Researcher: The target is a single-stranded DNA cytosine deaminase-like protein from Metatheria: MPLRLNKEISEDEFYGQFSNVKASHQTLLCFSLKEDDKTLWKLWGHAYNNPGQCHAEILVLREMEEYLVANIPNTTKYSITWFLSYSPCRWCCDEITNFLMKSQTKIEFNIKAARPYYFDDDENQKGLKMLRRLGVLIKMMEYSDYEECLYLFVDPCTKFIAWPDLEVQSIANKMIFHHLLAQDDNRLDNHLFTTDDSSPVHAGSTSDFESHVLINKFPPEDPNKTPDKKDEFSDIRTPQKTCFPQRTREFGKEVKRKLF

The starting binder is a nanobody, numbered sequentially: QVQLVESGGGLVQAGGSLRLSCAASGRTFSDYAMGWFRQAPGKEREFVAAIIDSDGGGYYADSVKGRFTISRDNAKNTVYLQMNSLKPEDTAVYYCAAKELGSGFSSADGYDYWGQGTQVTVSS

Folding the sequences together gives this model.
């Protein structure tokens, strides 16, 4: 099934899908919804794109909308967090916008993407800019975001092990992303964002993805975006999302995740 | 603060058309996304349509796509809902709403300002 509720992903899935230096042919989305003042996740899981049908974002939006409709009227503010292996395309941005415009409920929406998806496409840029105007907190993943994703969706008892060039690529992606969203007429060379002949869902090209030579010598000021808070990370660690149900067997073996 | 006043509601036969208007007063109208919601007796308020800027497309509930068109005129501080091919199921009080657009750290808050509503009745 492309969407799984209340189910973690494996270490192999995490490292295979969320690498920012090696492309994958799939899009993976890990998601949670909670009340803003609470730590308990009300809705969570993960989704893969459904080839030939719809993107992972669309599958998850349907679940989120169904949940929120069932709880109207509500003065509660909700917090939605998405970890995406690729940034959303224009179509998915439009659907997120539609979801937000339909909602009567206050929503803090956080999107953290591992890899850029056709940032040189004007339509994708327009979609991303609209999400920012709507108050969606969207960013390219940094080291701490990878740690957070592993902790929350894979195994809180396993230490994150970074791959080579993670931070260099993360800085490059962050600078390009910020630059694109800050300037309406700024057009970067298509070679910075173009993938090869891979399908859009997979985006997969790596070798033709050009250098980040267009990154500013000084990173743009973080545009008043609050960094991801450790409080949010702490709030998500609830007893109901535990690191011990399968690993605290009474015969005394402490079992860690085997591999990444 | 923004005040919103709807107009243009009324009684219309099935298959007919109506145009709702929502006049906004107060601060800069262009800083807001505008939406229409409706509430039928005994039902929860539901989304109808929304528009973020004047030359962008509208966002629509599935039940009204192809029949309703939202537009805005920033010079007149007014948002419109053109309703064609009306059905008895469209009978409801229609509310205009405004959502502040922003930058920096902000949540995607819900609609901050609401009108008093205008009745639309579609007879069969």
């Amino acid at each position: 099934m492309p969407l799984r509720l209340n189910k973690e992903i494996s270490e192999d899935e995490f490292y295979g899908q969320f690498s920012n230096v090696k492309a994958s042919h799939q899009t993976l989305l890990c998601f949670s919804l909670k009340e803003d003042d609470k730590t308990l996740w009300k809705l969570w899981g993960h989704a893969y794109n459904n080839p030939g049908q719809c993107h992972a974002e669309i599958l998850v939006l349907r679940e989120m909308e169904e949940y929120l409709v069932a709880n109207i009227p509500n003065t509660t503010k909700y917090s939605i967090t998405w970890f995406l292996s690729y940034s959303p395309c224009r179509w998915c941005c439009d659907e997120i916008t539609n979801f937000l415009m339909k909602s009567q409920t206050k929503i803090e929406f956080n999107i953290k993407a591992a890899r850029p998806y056709y940032f040189d496409d004007d339509e994708n840029q327009k979609g991303l800019k609209m999400l920012r105007r709507l108050g969606v907190l969207i960013k390219m993943m940094e080291y701490s975001d990878y740690e957070e994703c592993l902790y929350l969706f894979v195994d809180p008892c396993t230490k994150f092990i970074a791959w080579p060039d993670l931070e260099v690529q993360s800085i490059a992606n962050k600078m390009i992303f910020h630059h694109l969203l800050a300037q309406d007429d700024n057009r970067l060379d298509n070679h910075l964002f173009t993938t090869d002949d891979s399908s859009p869902v997979h985006a997969g090209s790596t070798s033709d993805f050009e250098s980040h030579v267009l990154i500013n010598k000084f990173p743009p000021e973080d545009p008043n975006k609050t960094p991801d808070k450790k409080d949010e990370f702490s709030d998500i660690r609830t007893p109901q999302k535990t690191c011990f149900p399968q690993r605290t067997r009474e015969f005394g073996k402490e079992v860690k995740r085997k591999l990444f | 603060q923004v005040q919103l006043v709807e107009s243009g509601g009324g009684l219309v036969q099935a298959g007919g058309s109506l145009r709702l208007s929502c006049a906004a007063s107060g601060r800069t109208f262009s800083d807001y996304a505008m939406g229409w919601f409706r509430q039928a007796p005994g039902k929860e308020r539901e989304f109808v349509a929304a528009i973020i800027d004047s030359d962008g497309g509208g966002y629509y509930a599935d039940s009204v796509k192809g029949r309703f068109t939202i537009s805005r005129d920033n010079a007149k501080n007014t948002v419109y809902l053109q309703m064609n091919s009306l059905k008895p199921e469209d009978t409801a009080v229609y509310y205009c709403a405004a959502k502040e657009l922003g930058s920096g750290f902000s949540s995607a808050d819900g609609y901050d300002y609401w009108g008093q509503g205008t009745q639309v009745t579609v007879s069969s």

Where do they meet?

Modeller: On a patch of target helices, strands and loops, mainly T97 to E108 and M130 to L137. Every structure and outcome here is predicted, and no binding has been measured. Each round is compared with the parent, the best design so far.

Researcher: Will the target be bound less tightly after G102Y in CDR3?

Modeller: Yes, far less tightly, according to the prediction. The glycine makes a backbone-to-backbone hydrogen bond with target R133. With tyrosine, no reliable complex emerges, perhaps because the ring crowds that close approach.

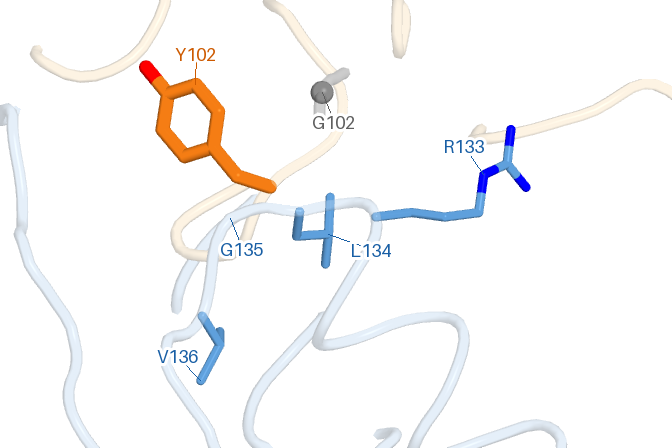
G102Y overlaid on the parent's pose near target R133 and L134, with the old residue gray, the new orange and the target blue. The close-ups each come from a single predicted structure, whose polar contacts are dashed; the text follows the consensus of the predictions, so the two can differ.

Researcher: Can Y59N in CDR2 be regarded as beneficial?

Modeller: No, it is predicted to be detrimental. Tyrosine rests against target T97 and N98, while the shorter asparagine reaches only N98. The binder also shifts, so its R45 stops packing against target Q104 and its A108 loses a backbone hydrogen bond to target I107.

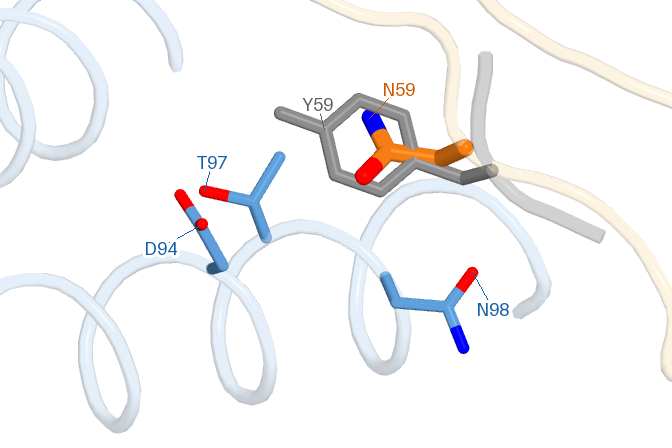
Y59N with target D94, T97 and N98.

Researcher: Assess whether L101R in CDR3 damages binding.

Modeller: It does; modelled binding suffers badly. Leucine lies against target R133 and L134, whereas the arginine variant has no dependable placement. Putting a positive charge beside R133 is a plausible cause.

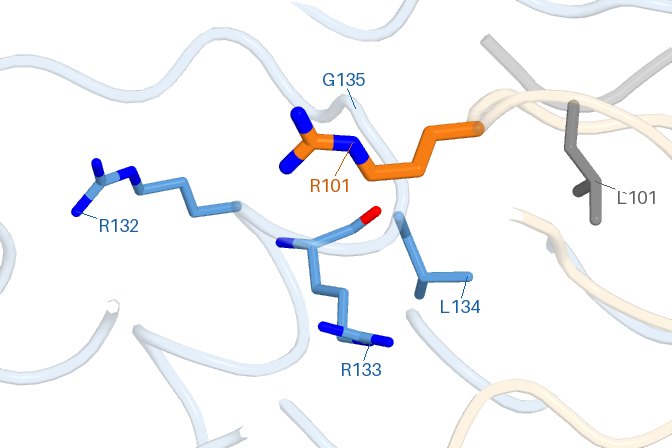
L101R with target R132 through G135.

Researcher: What would you expect A50L in CDR2 to do to binding strength?

Modeller: Probably weaken it greatly. Alanine touches target M101, which binder A33, F47, I52 and Y111 also surround. Leucine leaves the complex uncertain, suggesting that it takes up room the methionine needs.

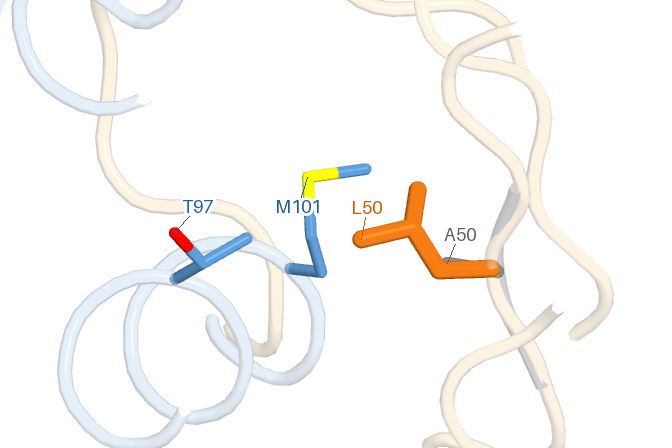
A50L overlaid on the parent's pose near target T97 and M101.

Researcher: Could A108V in CDR3 boost binding?

Modeller: Yes, the prediction is that it does. Valine keeps alanine's contact with target L100 and its backbone hydrogen bond to target I107. In a shifted pose it also reaches target G135 and V136, so the extra methyl groups seem to fill available nonpolar space. A108V joins the parent.

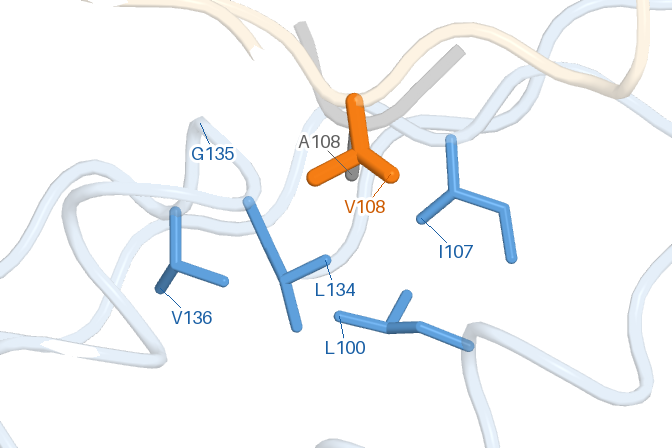
A108V with target L100, I107, G135 and V136.

Researcher: Is the interaction likely to be reinforced by G102F?

Modeller: No, it is predicted to be severely undermined. Glycine's backbone bond to target R133 gives way to an unresolved complex. Phenylalanine lacks tyrosine's hydroxyl, which points to the shared ring as the trouble.

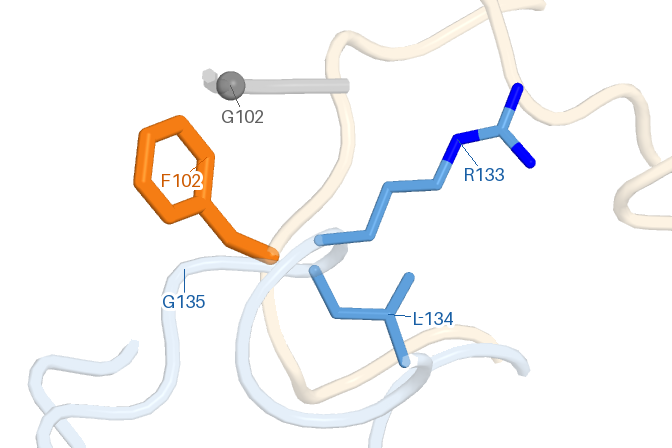
G102F overlaid on the parent's pose near target R133, L134 and G135.

Researcher: With valine at binder position 108, will G102Y loosen the hold on the target?

Modeller: Yes, the modelled hold is much looser. Glycine still bonds to target R133 in this parent, and tyrosine again yields no trustworthy pose.

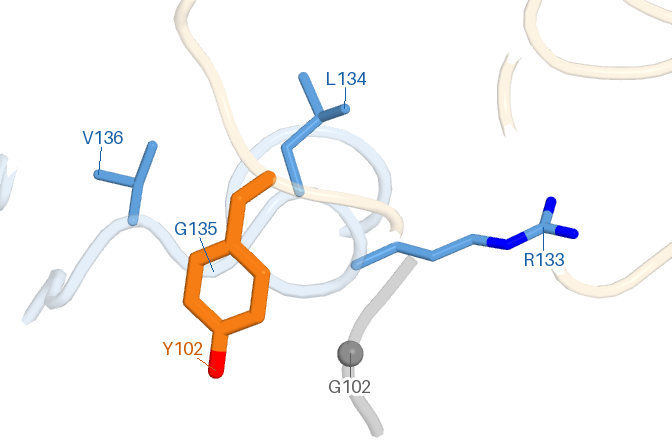
G102Y overlaid on the parent's pose near target R133 through V136.

Researcher: Would you count Y111L in CDR3 as beneficial?

Modeller: No, it is computed to be very harmful. Tyrosine both packs against target M101 and hydrogen-bonds to its backbone. Leucine offers neither a ring nor a hydroxyl, and the binder cannot be placed with confidence.

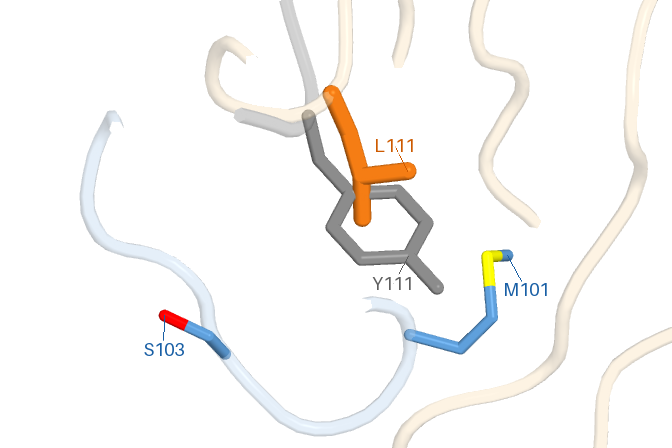
Y111L with target M101 and S103.

Researcher: Assess whether S30A in CDR1 harms binding.

Modeller: It doesn't; predicted binding is stable. Serine and alanine both merely graze target R133, so the hydroxyl appears to contribute little. The parent keeps serine.

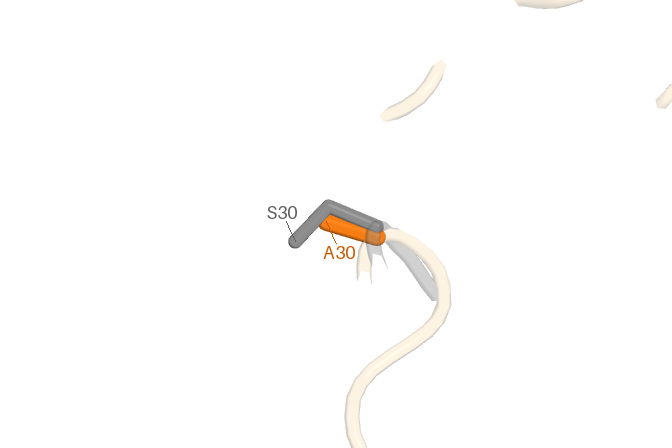
S30A, with no target residue near enough to draw.

Researcher: What should G110V in CDR3 do to binding, if anything?

Modeller: Weaken it sharply, in the model. Glycine only brushes target Q104, T105 and K106, yet valine leaves no convincing complex. Those faint contacts don't explain the loss, though the loop may need glycine's small size or flexibility.

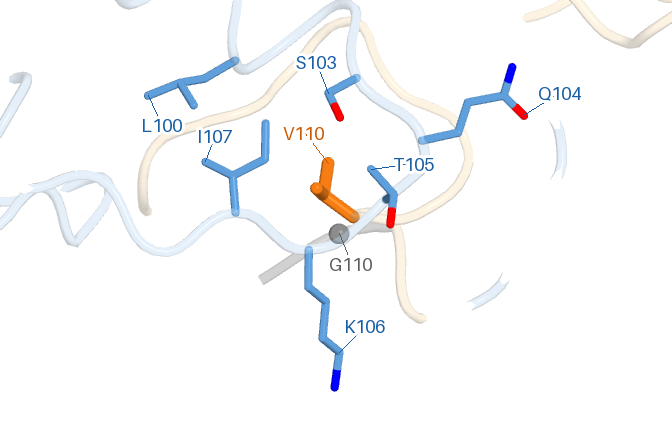
G110V overlaid on the parent's pose near target Q104, T105 and K106.

Researcher: Could S106P in CDR3 increase affinity?

Modeller: No, it lowers the expected affinity. Serine sits against target L137, while proline only skims L137 and G135. Its ring restricts the backbone, which may hold the loop away from the surface.

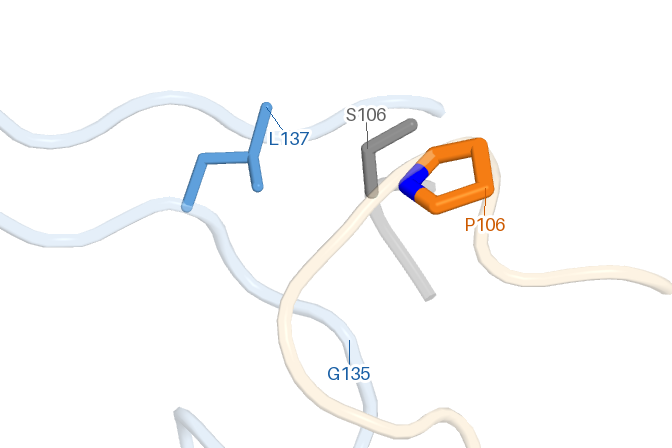
S106P with target G135 and L137.

Researcher: Is Y111T likely to reinforce the interaction?

Modeller: No, it undermines the modelled interaction. Threonine has a hydroxyl but is probably too short to replace tyrosine at target M101, and it makes no lasting contact. As the pose shifts, binder S107 leaves target E108, and binder V108 loses both target L100 and its backbone bond to target I107.

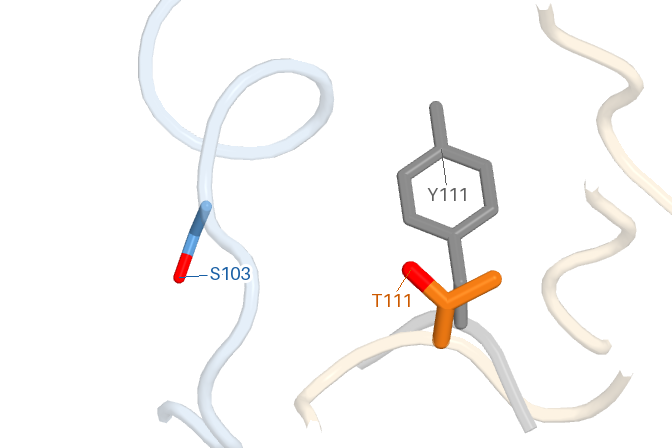
Y111T near target S103, with the old binder overlaid on the new pose.

Researcher: Will the target be held less tightly after D109S in CDR3?

Modeller: No, more tightly, the prediction says. Aspartate hardly meets target K106. Serine packs against target L100, pairs backbone to backbone with target I107 and hydrogen-bonds to the backbone of target L134. A small, uncharged residue probably settles into this partly nonpolar spot more easily.

Other contacts rearrange too. Binder V108 trades target L100 for K77, binder S107 loses its packing on target E108, and binder K99 moves from target M101 to L134, where it hydrogen-bonds to the backbone. D109S is carried forward.

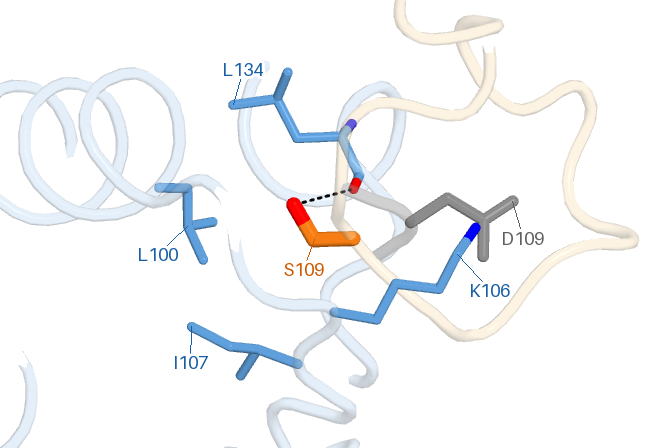
D109S with target L100, K106, I107 and L134.

Researcher: On this parent, can G102Y be regarded as beneficial?

Modeller: No, it is strongly detrimental in the prediction. Glycine's bond to target R133 survives the loop's rearrangement, but the tyrosine variant still finds no credible pose.

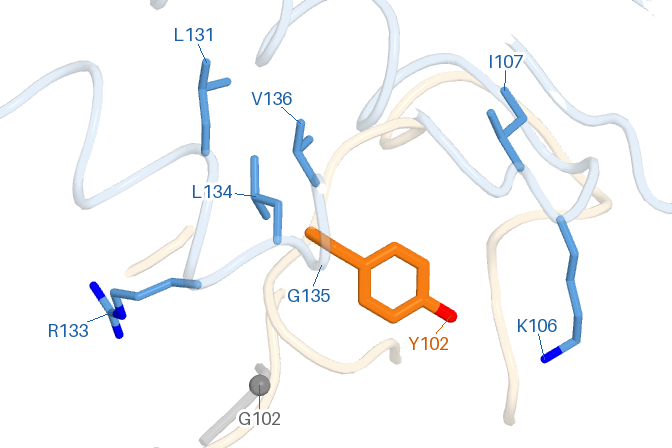
G102Y overlaid on the parent's pose near target R133 through V136.

Researcher: Assess whether Y111F damages binding.

Modeller: It does; computed binding falls steeply. Phenylalanine still touches target M101, but the hydrogen bond to that residue's backbone is gone and the binder adopts a different pose. Only the hydroxyl is removed, so it probably fixes the orientation. Taken with leucine and threonine, this suggests the position needs a hydroxyl at tyrosine's reach.

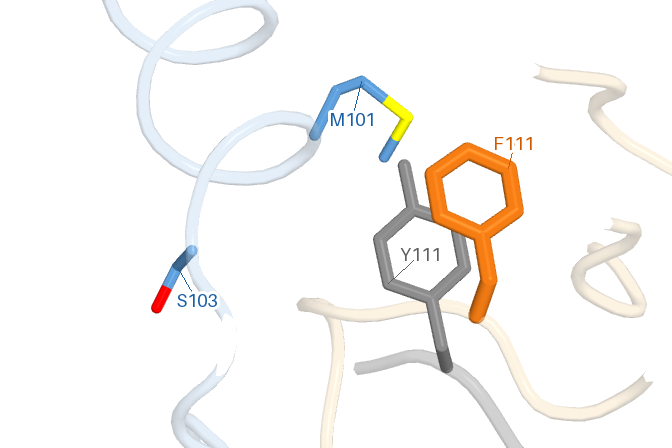
Y111F with target M101 and S103.

Researcher: What do you expect from G102D?

Modeller: Probably stronger binding. Aspartate preserves glycine's backbone bond to target R133 and adds packing and a salt bridge with the same arginine. So the position accepts a side chain, and a short, negative one seems to suit it where aromatic rings do not.

Elsewhere, binder Y59 gains contact with target M101. Binder K99 leaves target L134, returns to M101 and hydrogen-bonds to the backbone of target L100. G102D enters the parent.

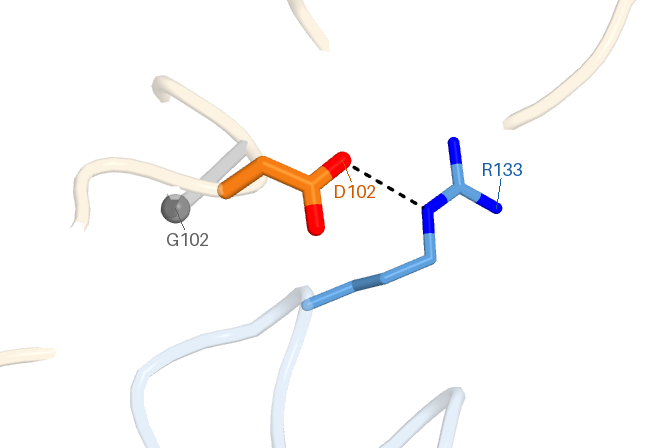
G102D with target R133.

Researcher: Could L101Y boost binding?

Modeller: No, it is predicted to reduce it drastically. Leucine in this parent leans on target R133, and tyrosine gives no well-defined complex. Since neutral tyrosine fares as poorly as arginine, size or shape may matter more than charge.

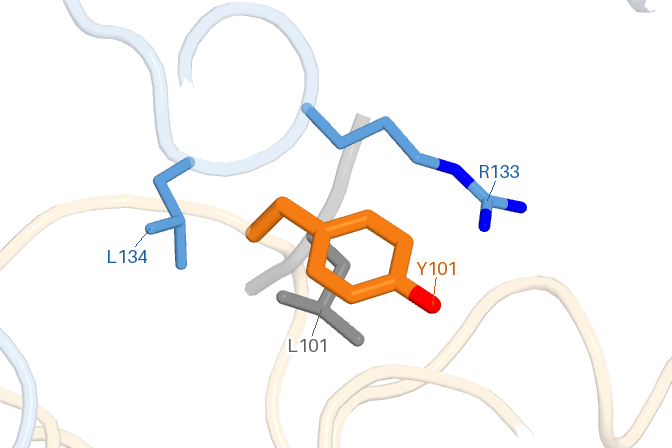
L101Y with target R133 and L134.

Researcher: Which design is best overall?

Modeller: The one carrying G102D+A108V+D109S. It is predicted to bind far better than the start, and its interface is modelled with confidence.

Its sequence is: QVQLVESGGGLVQAGGSLRLSCAASGRTFSDYAMGWFRQAPGKEREFVAAIIDSDGGGYYADSVKGRFTISRDNAKNTVYLQMNSLKPEDTAVYYCAAKELDSGFSSVSGYDYWGQGTQVTVSS

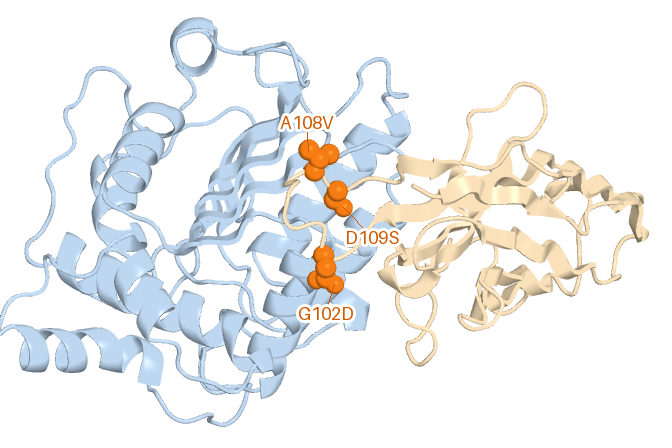
The final complex, with the target pale blue, the binder pale orange and the substituted side chains as orange spheres.

Researcher: What does this target want from a binder?

Modeller: The predictions favor a close enclosure of target M101 by binder A33, F47, A50, I52, Y59, K99 and Y111. Within it, they prefer a small residue at 50, a long aromatic at 59 and tyrosine with its hydroxyl at 111.

At target R133, they favor acidic partners, binder D53 and D102, alongside binder L101. Near target I107, they favor valine at binder 108 and a small, neutral serine at 109 that pairs with the target backbone. Binder F37, R45 and W114 cover target Q104, and binder D112 forms a salt bridge with target K106, though no substitution tests these.

On the binder, the predictions argue against aromatic rings at 102, arginine or tyrosine at 101, leucine at 50, asparagine at 59, proline at 106, valine in place of G110, and giving up Y111.